The surface covered by the binder is mostly helical, a patch of aromatic and aliphatic side chains interspersed with polar and charged ones. It belongs to a resolvase/invertase-type recombinase catalytic domain-containing protein from Bacillaceae, and the binder is a 112-residue nanobody (VHH). All structures and binding effects here are computed rather than measured.

Target sequence, possibly a single domain of the protein: MAFKKLPYKKALVVDVNGNLGHVSDLTEEFSIDIYSVFEIEDEEYKEVRRNIGLTLNFRELLSENDVDVIVVNSISDFSNFEQLFSLVHFFTFIKFNIVFANERIDTGKKQSLFEVLQYVQSSFSKAG

Starting nanobody: EVQLVESGGGLVQAGGSLRLSCVASGITIEDDLLAWYRQPPGNERDWVATILQTITGYADSVKGRFTVSRDNAKNTLYLQMNSLEPEDTATYYCWDDDEDIWGQGTLVTVSS

A model of the two together, with the target as the first chain:
């Protein structure tokens, strides 16, 4: 999949395993500013995901700072499907699309999200 | 009026099973992203499980013990809870992403 144009201006980056090369390529290509980088295993970020009060405050913080997209380096950086799906659920809950920079996939619509998740789940099953 | 109504909670001994239901009215849930959350006494709501069409995902603490499913003909979301433990004691809520609404909750108490 390839993007000809992206509507996003400012991203929160979620760092899965320290590889951010595709994030840099994507954000430079489409002139997307980086608001912040959160490691997926960071204890503060994990607490935000667990506590719904902190979750809603986090949604407001991102919106107040004009963050309009979540960027992740690659689907292949995840250890397993469940780690990926829990991240997807969280950002869906707070109403943010995720762009996977390596795969050039945007989770924008629920049907597109379903197709992405179905493809990824199949890929993990086949490799397993 | 758009509503989600949970049911099926109750008192159960550790090792037991319960099936929770969440009936939607005023909307059709077939293509919605739907989730279960739980709020243990004195704590915040925690994510439990999510379903989007046939794709499901679970919190680590319930993986292998809980199964989320739905029946589109009955416009109902289910949570099958097996091998229940005292730490599963909580009020369970369903949530619909499209409408951004919650049910009123159903209490599950797991005794040792």
């Amino acid at each position: 999949m390839a993007f000809k144009k992206l509507p996003y201006k400012k991203a929160l980056v979620v760092d899965v395993n320290g590889n951010l090369g595709h994030v840099s390529d994507l954000t430079e290509e489409f002139s997307i500013d980086i608001y912040s980088v959160f490691e997926i295993e960071d204890e503060e970020y994990k607490e935000v995901r667990r506590n719904i009060g902190l979750t809603l405050n986090f949604r407001e913080l991102l919106s107040e700072n004009d963050v309009d997209v979540i960027v992740v380096n690659s689907i292949s950086d995840f250890s397993n499907f469940e780690q990926l799906f829990s991240l997807v659920h969280f950002f869906t809950f707070i109403k943010f699309n995720i762009v996977f920079a390596n795969e050039r996939i945007d989770t924008g619509k629920k049907q597109s999200l379903f197709e992405v998740l179905q493809y990824v789940q199949s890929s993990f099953s086949k490799a397993g | 009026e758009v509503q989600l109504v949970e049911s099926g909670g109750g008192l159960v001994q550790a090792g037991g099973s319960l099936r929770l239901s969440c009936v939607a009215s005023g909307i059709t849930i077939e293509d919605d992203l739907l989730a279960w959350y739980r709020q243990p006494p004195g704590n915040e709501r925690d994510w439990v499980a999510t379903i989007l069409q046939t794709i499901t995902g679970y919190a680590d603490s319930v993986k292998g013990r809980f199964t989320v499913s739905r029946d589109n003909a009955k416009n109902t979301l289910y949570l099958q809870m097996n091998s229940l433990e005292p730490e599963d004691t909580a009020t369970y809520y369903c949530w619909d992403d499209d409408e951004d609404i919650w049910g009123q909750g159903t209490l599950v108490t797991v005794s040792s």

Numbering is sequential along each chain and follows no antibody scheme. In the starting model, binder CDR2 lies against target F81, F85, H89, L113, F114, L117 and Q118, while CDR3 aspartates pair with target K95 and K110. Binder framework residues Y37, W47 and W102 extend the interface around target H89 and F93. Each trial alters the baseline, the best binder so far, and is compared with it.

In trial 1, the L52G/I55K/T56N/D98H variant's predicted binding falls far below the baseline's. Binder L52 and I55 normally cover the hydrophobic surface around target F114, and binder D98 forms a salt bridge with target K110. The variant cannot be placed reliably, so its contacts are unknown. Removing a leucine, adding a charge among phenylalanines and losing an acid could each contribute.

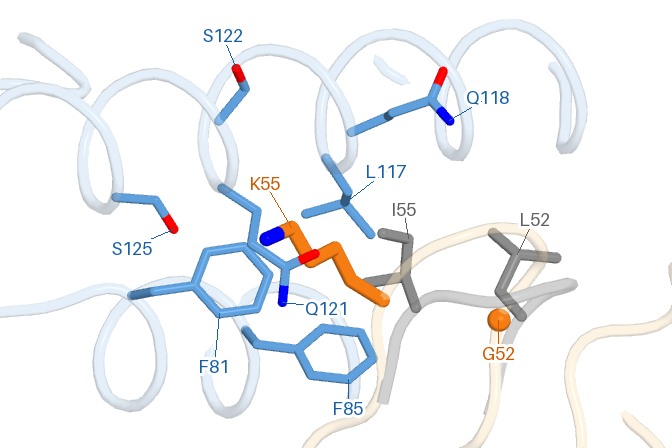
I55K and L52G, laid onto the earlier pose near target F81, F85 and L117, with old side chains gray, new ones orange and target residues blue. Only one of the repeated predictions is pictured each time, with dashes for its possible hydrogen bonds; a bond that most other predictions lack is treated as absent in the text.

With T50A/D98F introduced in trial 2, predicted affinity drops sharply and no dependable pose emerges. In the baseline, binder T50 rests against target F85 and H89 and hydrogen bonds to the histidine. Alanine lacks the threonine hydroxyl, and phenylalanine at binder position 98 cannot form a salt bridge with target K110. Either loss may be responsible.

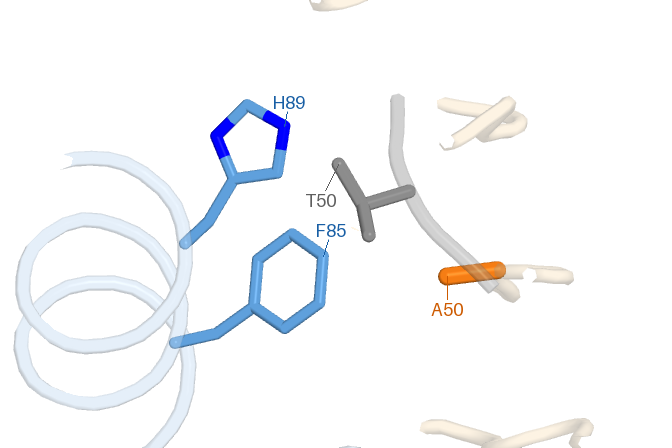
T50A beside target F85 and H89.

For L33V/T50G/G57K/W95Y, in trial 3, the prediction is greatly weakened binding. Beforehand, binder L33 meets target T92, binder W95 meets target H89 and F93, and binder G57 grazes target F85. Three side chains shrink while a glycine becomes a long, charged lysine. Gaps and crowding are both plausible, but the variant's placement is too uncertain to show either.

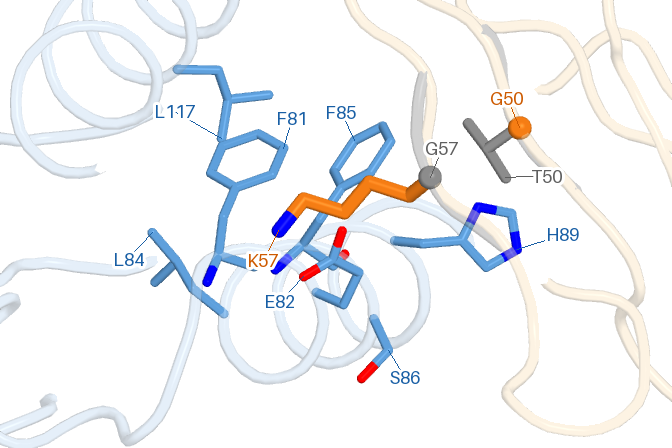
G57K and T50G, laid onto the earlier pose near target E82, F85 and H89.

In trial 4, I55V is expected to improve binding. The valine in CDR2 reaches the same target residues as the isoleucine: F81, F85, F114, L117 and Q118. The contacts therefore do not explain the gain, although a branched side chain shorter by one carbon may fit this site more comfortably. I55V is carried forward into the baseline.

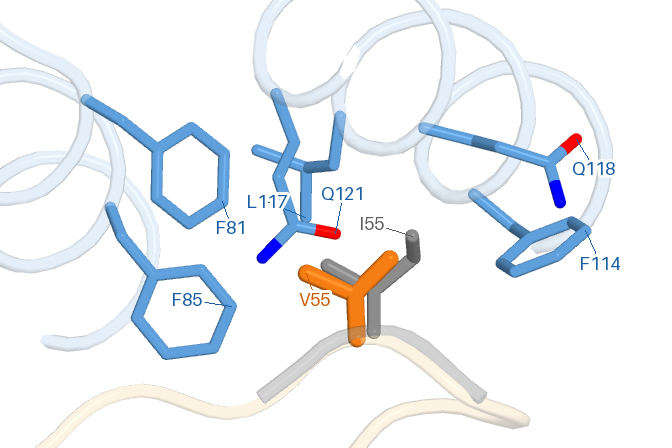
I55V among target F81, F85, F114, L117 and Q118.

Grafting T50I/D97P onto the baseline in trial 5 greatly loosens its modelled grip and leaves the pose unresolved. Isoleucine removes the hydroxyl next to target H89. Binder D97 normally forms salt bridges with target K95 and K110 and a backbone hydrogen bond to K95. Proline has no charge and constrains the backbone, so it may disturb both kinds of interaction.

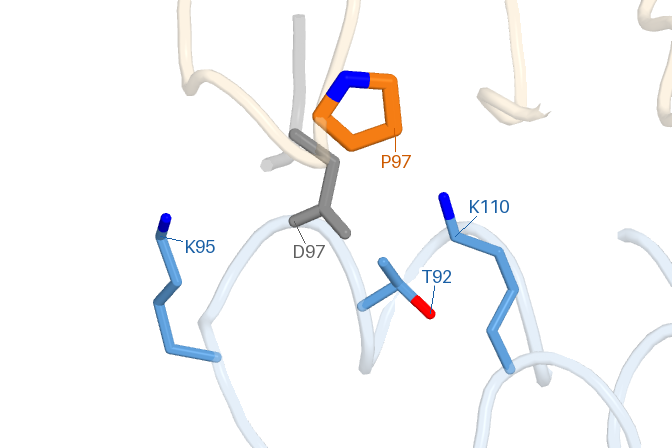
D97P near target T92, K95 and K110.

In trial 6, the L33I/L52Q/V55L/G57V variant is predicted to underperform the baseline by a wide margin. Binder L52, which lies against target K110, L113 and F114, becomes polar, and binder position 57 gains a side chain beside target F85. The other substitutions reshape hydrophobic contacts. With no trustworthy model of the complex, the loss cannot be traced to any one change.

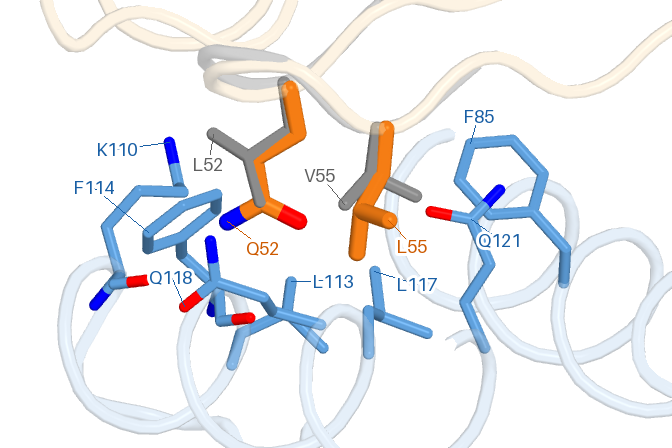
V55L and L52Q, laid onto the earlier pose near target F85, L113, F114 and L117.

With Q53K/V55I/D97N/E99D introduced in trial 7, computed affinity falls. Binder K53 retains the glutamine's contacts with target Q111 and F114, and position 99 makes no lasting contact in either form. Binder I55 loses target F81. Binder N97 still hydrogen bonds to target K95 but gives up the salt bridges to K95 and K110. The lost charge and the reversal of I55V are the likely costs, and a new backbone hydrogen bond between binder D31 and target K110 does not offset them.

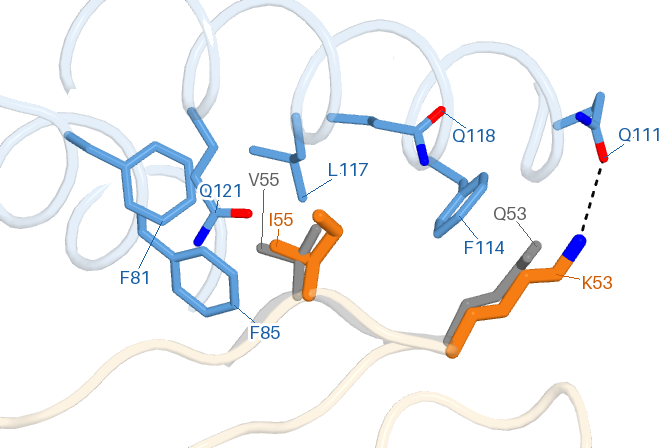
V55I and Q53K near target F81, F85, Q111 and F114.

For T50Y, in trial 8, the prediction is much weaker binding, with no credible pose. This single substitution shows that binder position 50 is sensitive on its own. Threonine fits against target F85 and H89, whereas tyrosine carries its hydroxyl at the end of a large ring. The ring probably crowds the site and puts the hydroxyl out of register with the histidine.

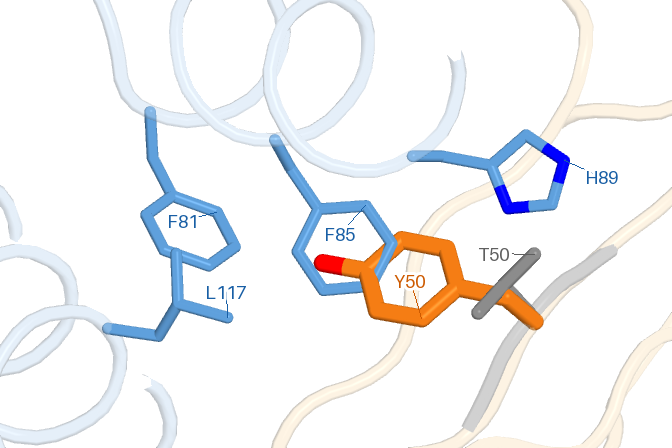
T50Y, laid onto the earlier pose beside target F85 and H89.

In trial 9, L52F/Q53K/A59G/D98E is expected to strengthen binding. Binder F52 covers target K110, L113 and F114, as the leucine does, and binder E98 preserves the salt bridge to K110. Binder K53 stays against target F114 but loses the hydrogen bond to Q111, while binder position 59 remains out of steady contact. A broader aromatic face or a longer acidic side chain could explain the gain, but neither is isolated. All four substitutions enter the baseline.

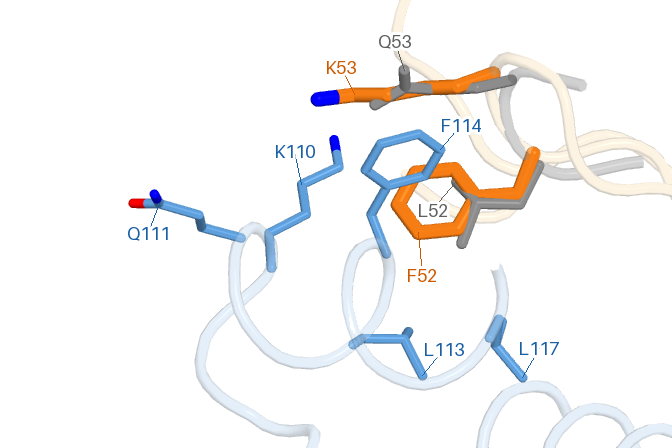
L52F and Q53K near target K110, Q111, L113 and F114.

Grafting W95M onto the baseline in trial 10 is predicted to loosen its grip severely, and the binding geometry becomes uncertain. In the baseline, this CDR3 tryptophan leans on target F93. Methionine is also hydrophobic, but it is slimmer and more flexible, which suggests that the broad indole ring matters, either for the contact or for supporting the loop.

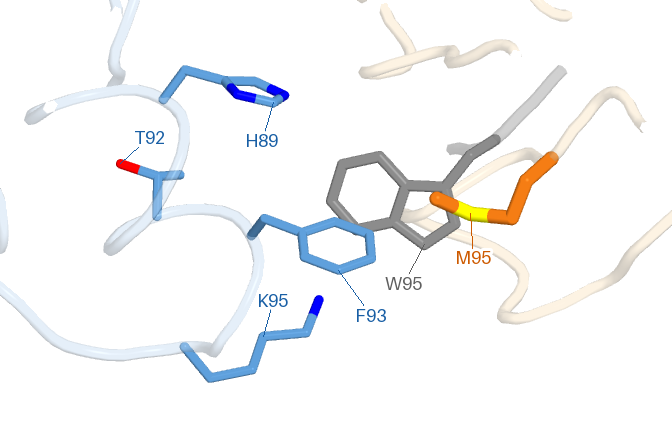
W95M near target H89, T92 and F93.

In trial 11, the G57I/W95H variant's computed binding lags far behind the baseline's, without a well-defined pose. Histidine offers target F93 a smaller, more polar ring, and isoleucine adds bulk where binder G57 only brushes target F85. The result agrees with a need for tryptophan at binder position 95, so it says little about G57I alone.

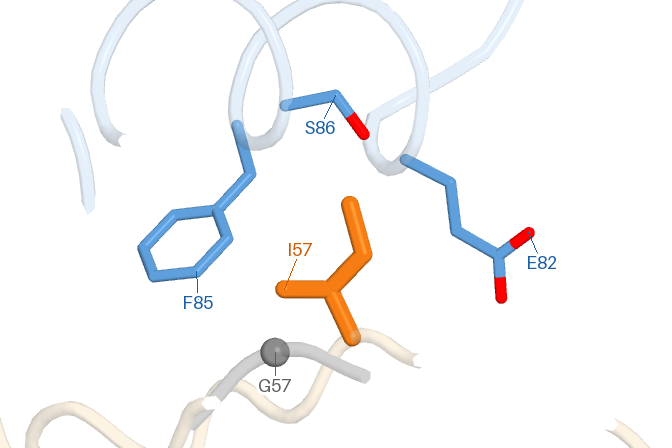
G57I near target E82, F85 and S86.

With T56Y introduced in trial 12, predicted affinity holds about steady. Binder position 56 hydrogen bonds to target Q121 through the backbone both before and after, which may explain its tolerance of a larger side chain. An added hydrogen bond between binder T54 and target Q118 brings no clear benefit. The baseline keeps T56.

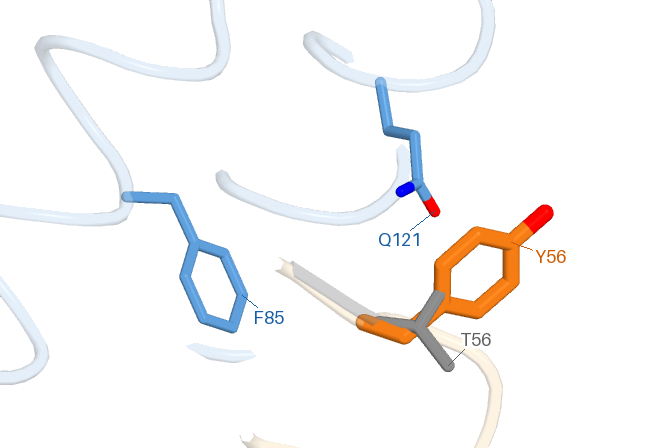
T56Y beside target F85 and Q121.

For F52E, in trial 13, the computed result is a large loss of binding. The phenylalanine sits against target K110, L113 and F114, and the glutamate variant has no reliable placement. Although an acid might in principle pair with the lysine, the likelier reading is that this site needs nonpolar cover and penalizes a partly buried charge.

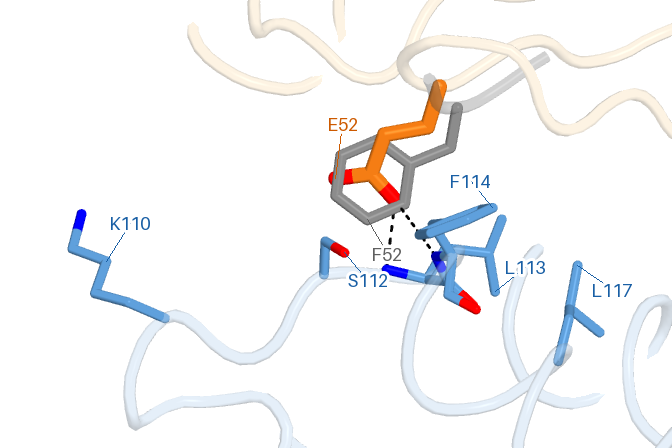
F52E near target K110, L113, F114 and L117.

In trial 14, L33F/Y58F is expected to improve binding. In the baseline, binder L33 of CDR1 only skims target H89 and T92, whereas F33 settles against target F85, V88, T92, K110 and L113. Binder position 58 has no persistent target contact with either side chain. The contacts suggest that F33 fills underused space, though an indirect effect of Y58F cannot be excluded. Both substitutions are carried forward.

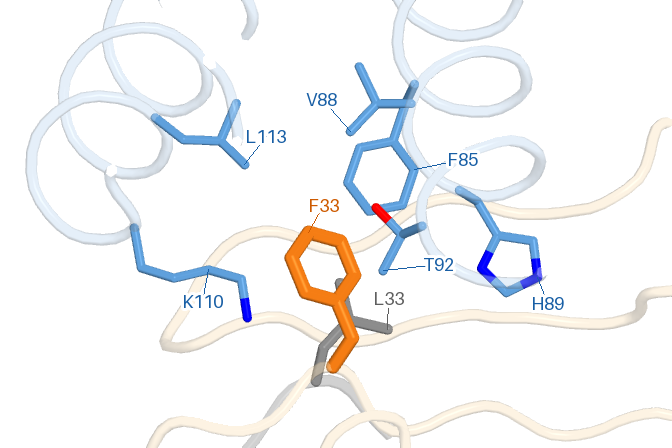
L33F among target F85, V88, T92, K110 and L113.

Grafting F33L/F52S/G57Y/E98D onto the baseline in trial 15 sharply weakens its predicted grip. The binder loses the F33 ring along with that of F52, which now spans target K110, L113, F114 and L117. It also gains bulk near target F85 and shortens the acid paired with K110. Lost hydrophobic cover is a plausible cause, but no dependable pose is available to confirm it.

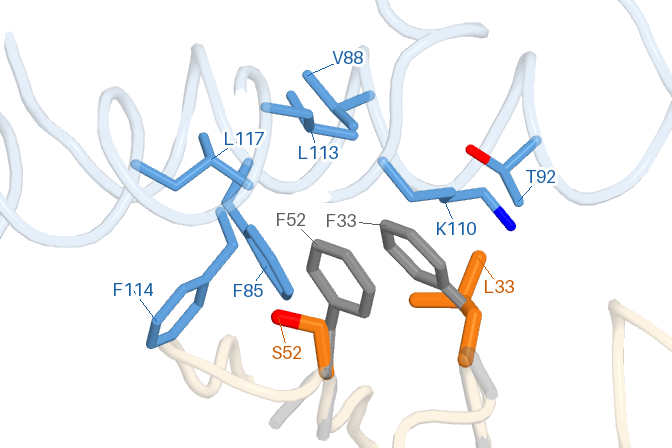
F33L and F52S, laid onto the earlier pose near target V88, T92, L113 and F114.

In trial 16, the F33D/A35Q/F52I/D97E variant's modelled binding falls far short of the baseline's, and its orientation is unresolved. Aspartate brings a charge to the largely nonpolar site of binder F33, and isoleucine replaces the ring at position 52. Glutamine enlarges binder A35, which lies at the edge of contact with target H89. These changes obscure any effect of lengthening binder D97.

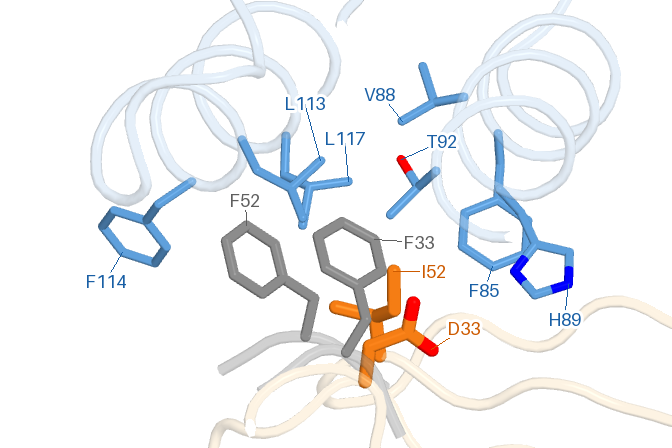
F33D and F52I near target F85, V88, L113 and F114.

With F33L/D97H introduced in trial 17, predicted affinity falls steeply. Binder L33 makes only glancing contact with target H89, T92 and L113, in place of the ring's close fit. Binder H97 stays against target T92 and hydrogen bonds to K95, but the salt bridges to K95 and K110 disappear. New contacts from binder D31 and E98 to target K110 do not compensate. As in trial 7, hydrogen bonding appears to be a poor replacement for the charge, although neither trial isolates it.

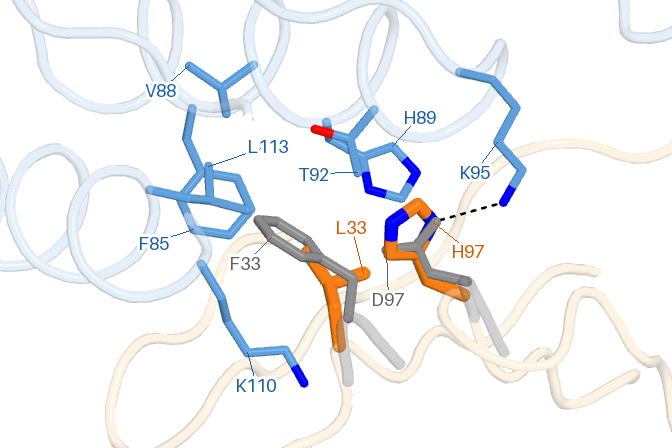
D97H and F33L near target T92, K95, K110 and L113.

For T54I/D97E, in trial 18, the prediction is weakened binding. Binder I54 engages target F114 more closely than the threonine does, and binder E97 keeps the aspartate's contacts, including the salt bridges. Elsewhere, however, binder F33 loses target F85, V88 and K110 while gaining H89. One or both substitutions may shift the binder enough to unseat that ring.

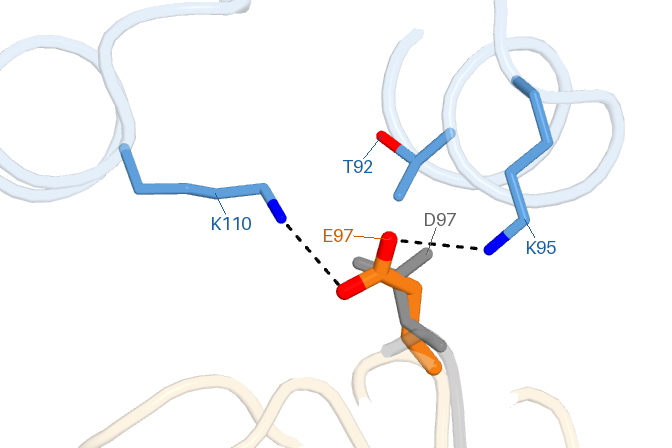
D97E beside target T92, K95 and K110.

In trial 19, F33Y/A35T/F52R/T56Y is expected to weaken binding greatly, and the complex cannot be modelled with confidence. T56Y alone is about neutral in trial 12, which points toward the other substitutions. These add a hydroxyl to the ring lying against target F85 and V88, bulk beside target H89, and a positive charge near target K110, L113 and F114. Their separate effects are unknown.

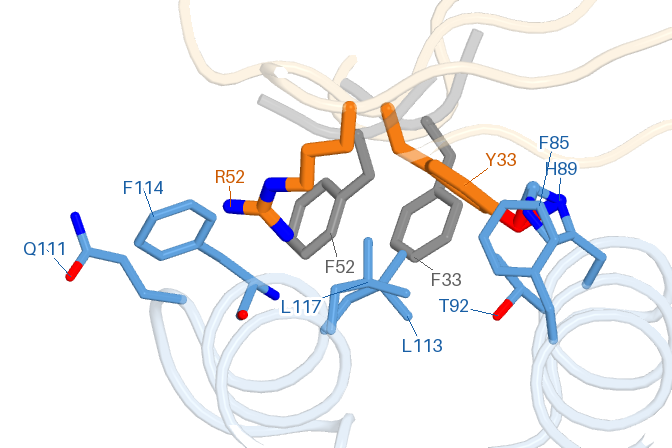
F33Y and F52R near target F85, T92, L113 and F114.

The best design overall is that of trial 14, which carries L33F/L52F/Q53K/I55V/Y58F/A59G/D98E. It is predicted to bind far better than the starting nanobody, and its interface is modelled with confidence.

Final nanobody: EVQLVESGGGLVQAGGSLRLSCVASGITIEDDFLAWYRQPPGNERDWVATIFKTVTGFGDSVKGRFTVSRDNAKNTLYLQMNSLEPEDTATYYCWDDEEDIWGQGTLVTVSS

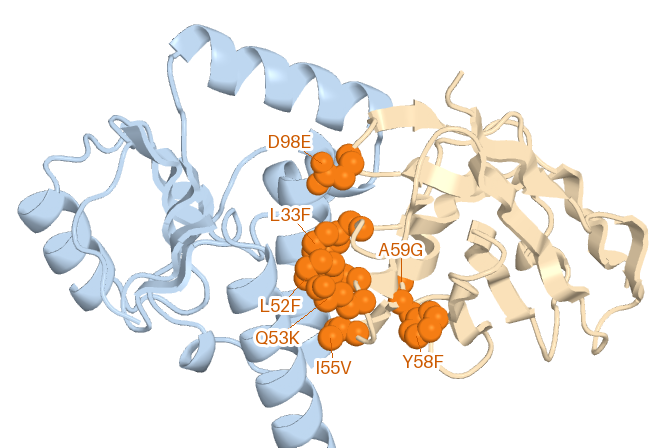
The final complex, with the target pale blue, the binder pale orange and side chains that differ from the start as orange spheres.

The predictions favor a binder that covers the target's hydrophobic helical surface with closely fitted nonpolar side chains. That means phenylalanine at binder position 33 against target F85, V88 and L113, phenylalanine at 52 against target L113, F114 and L117, and a compact valine at 55 near target F81 and F85. Of these gains, only the valine's is isolated by a single substitution. The predictions also favor keeping binder T50, small and able to hydrogen bond to target H89, and binder W95 against target F93. The framework aromatics Y37, W47 and W102 contribute contacts but are untested. Target K95 and K110 are best met by acids in CDR3, with aspartate at 97 and glutamate or aspartate at 98.

The clearest changes to avoid in the binder are an acid at 52, a bulky ring at 50 and loss of the tryptophan ring at 95. Combined substitutions argue more tentatively against other polar residues at 52, polar or charged residues at 33 and 55, enlarging A35 or G57, and removing the negative charge at 97 or 98.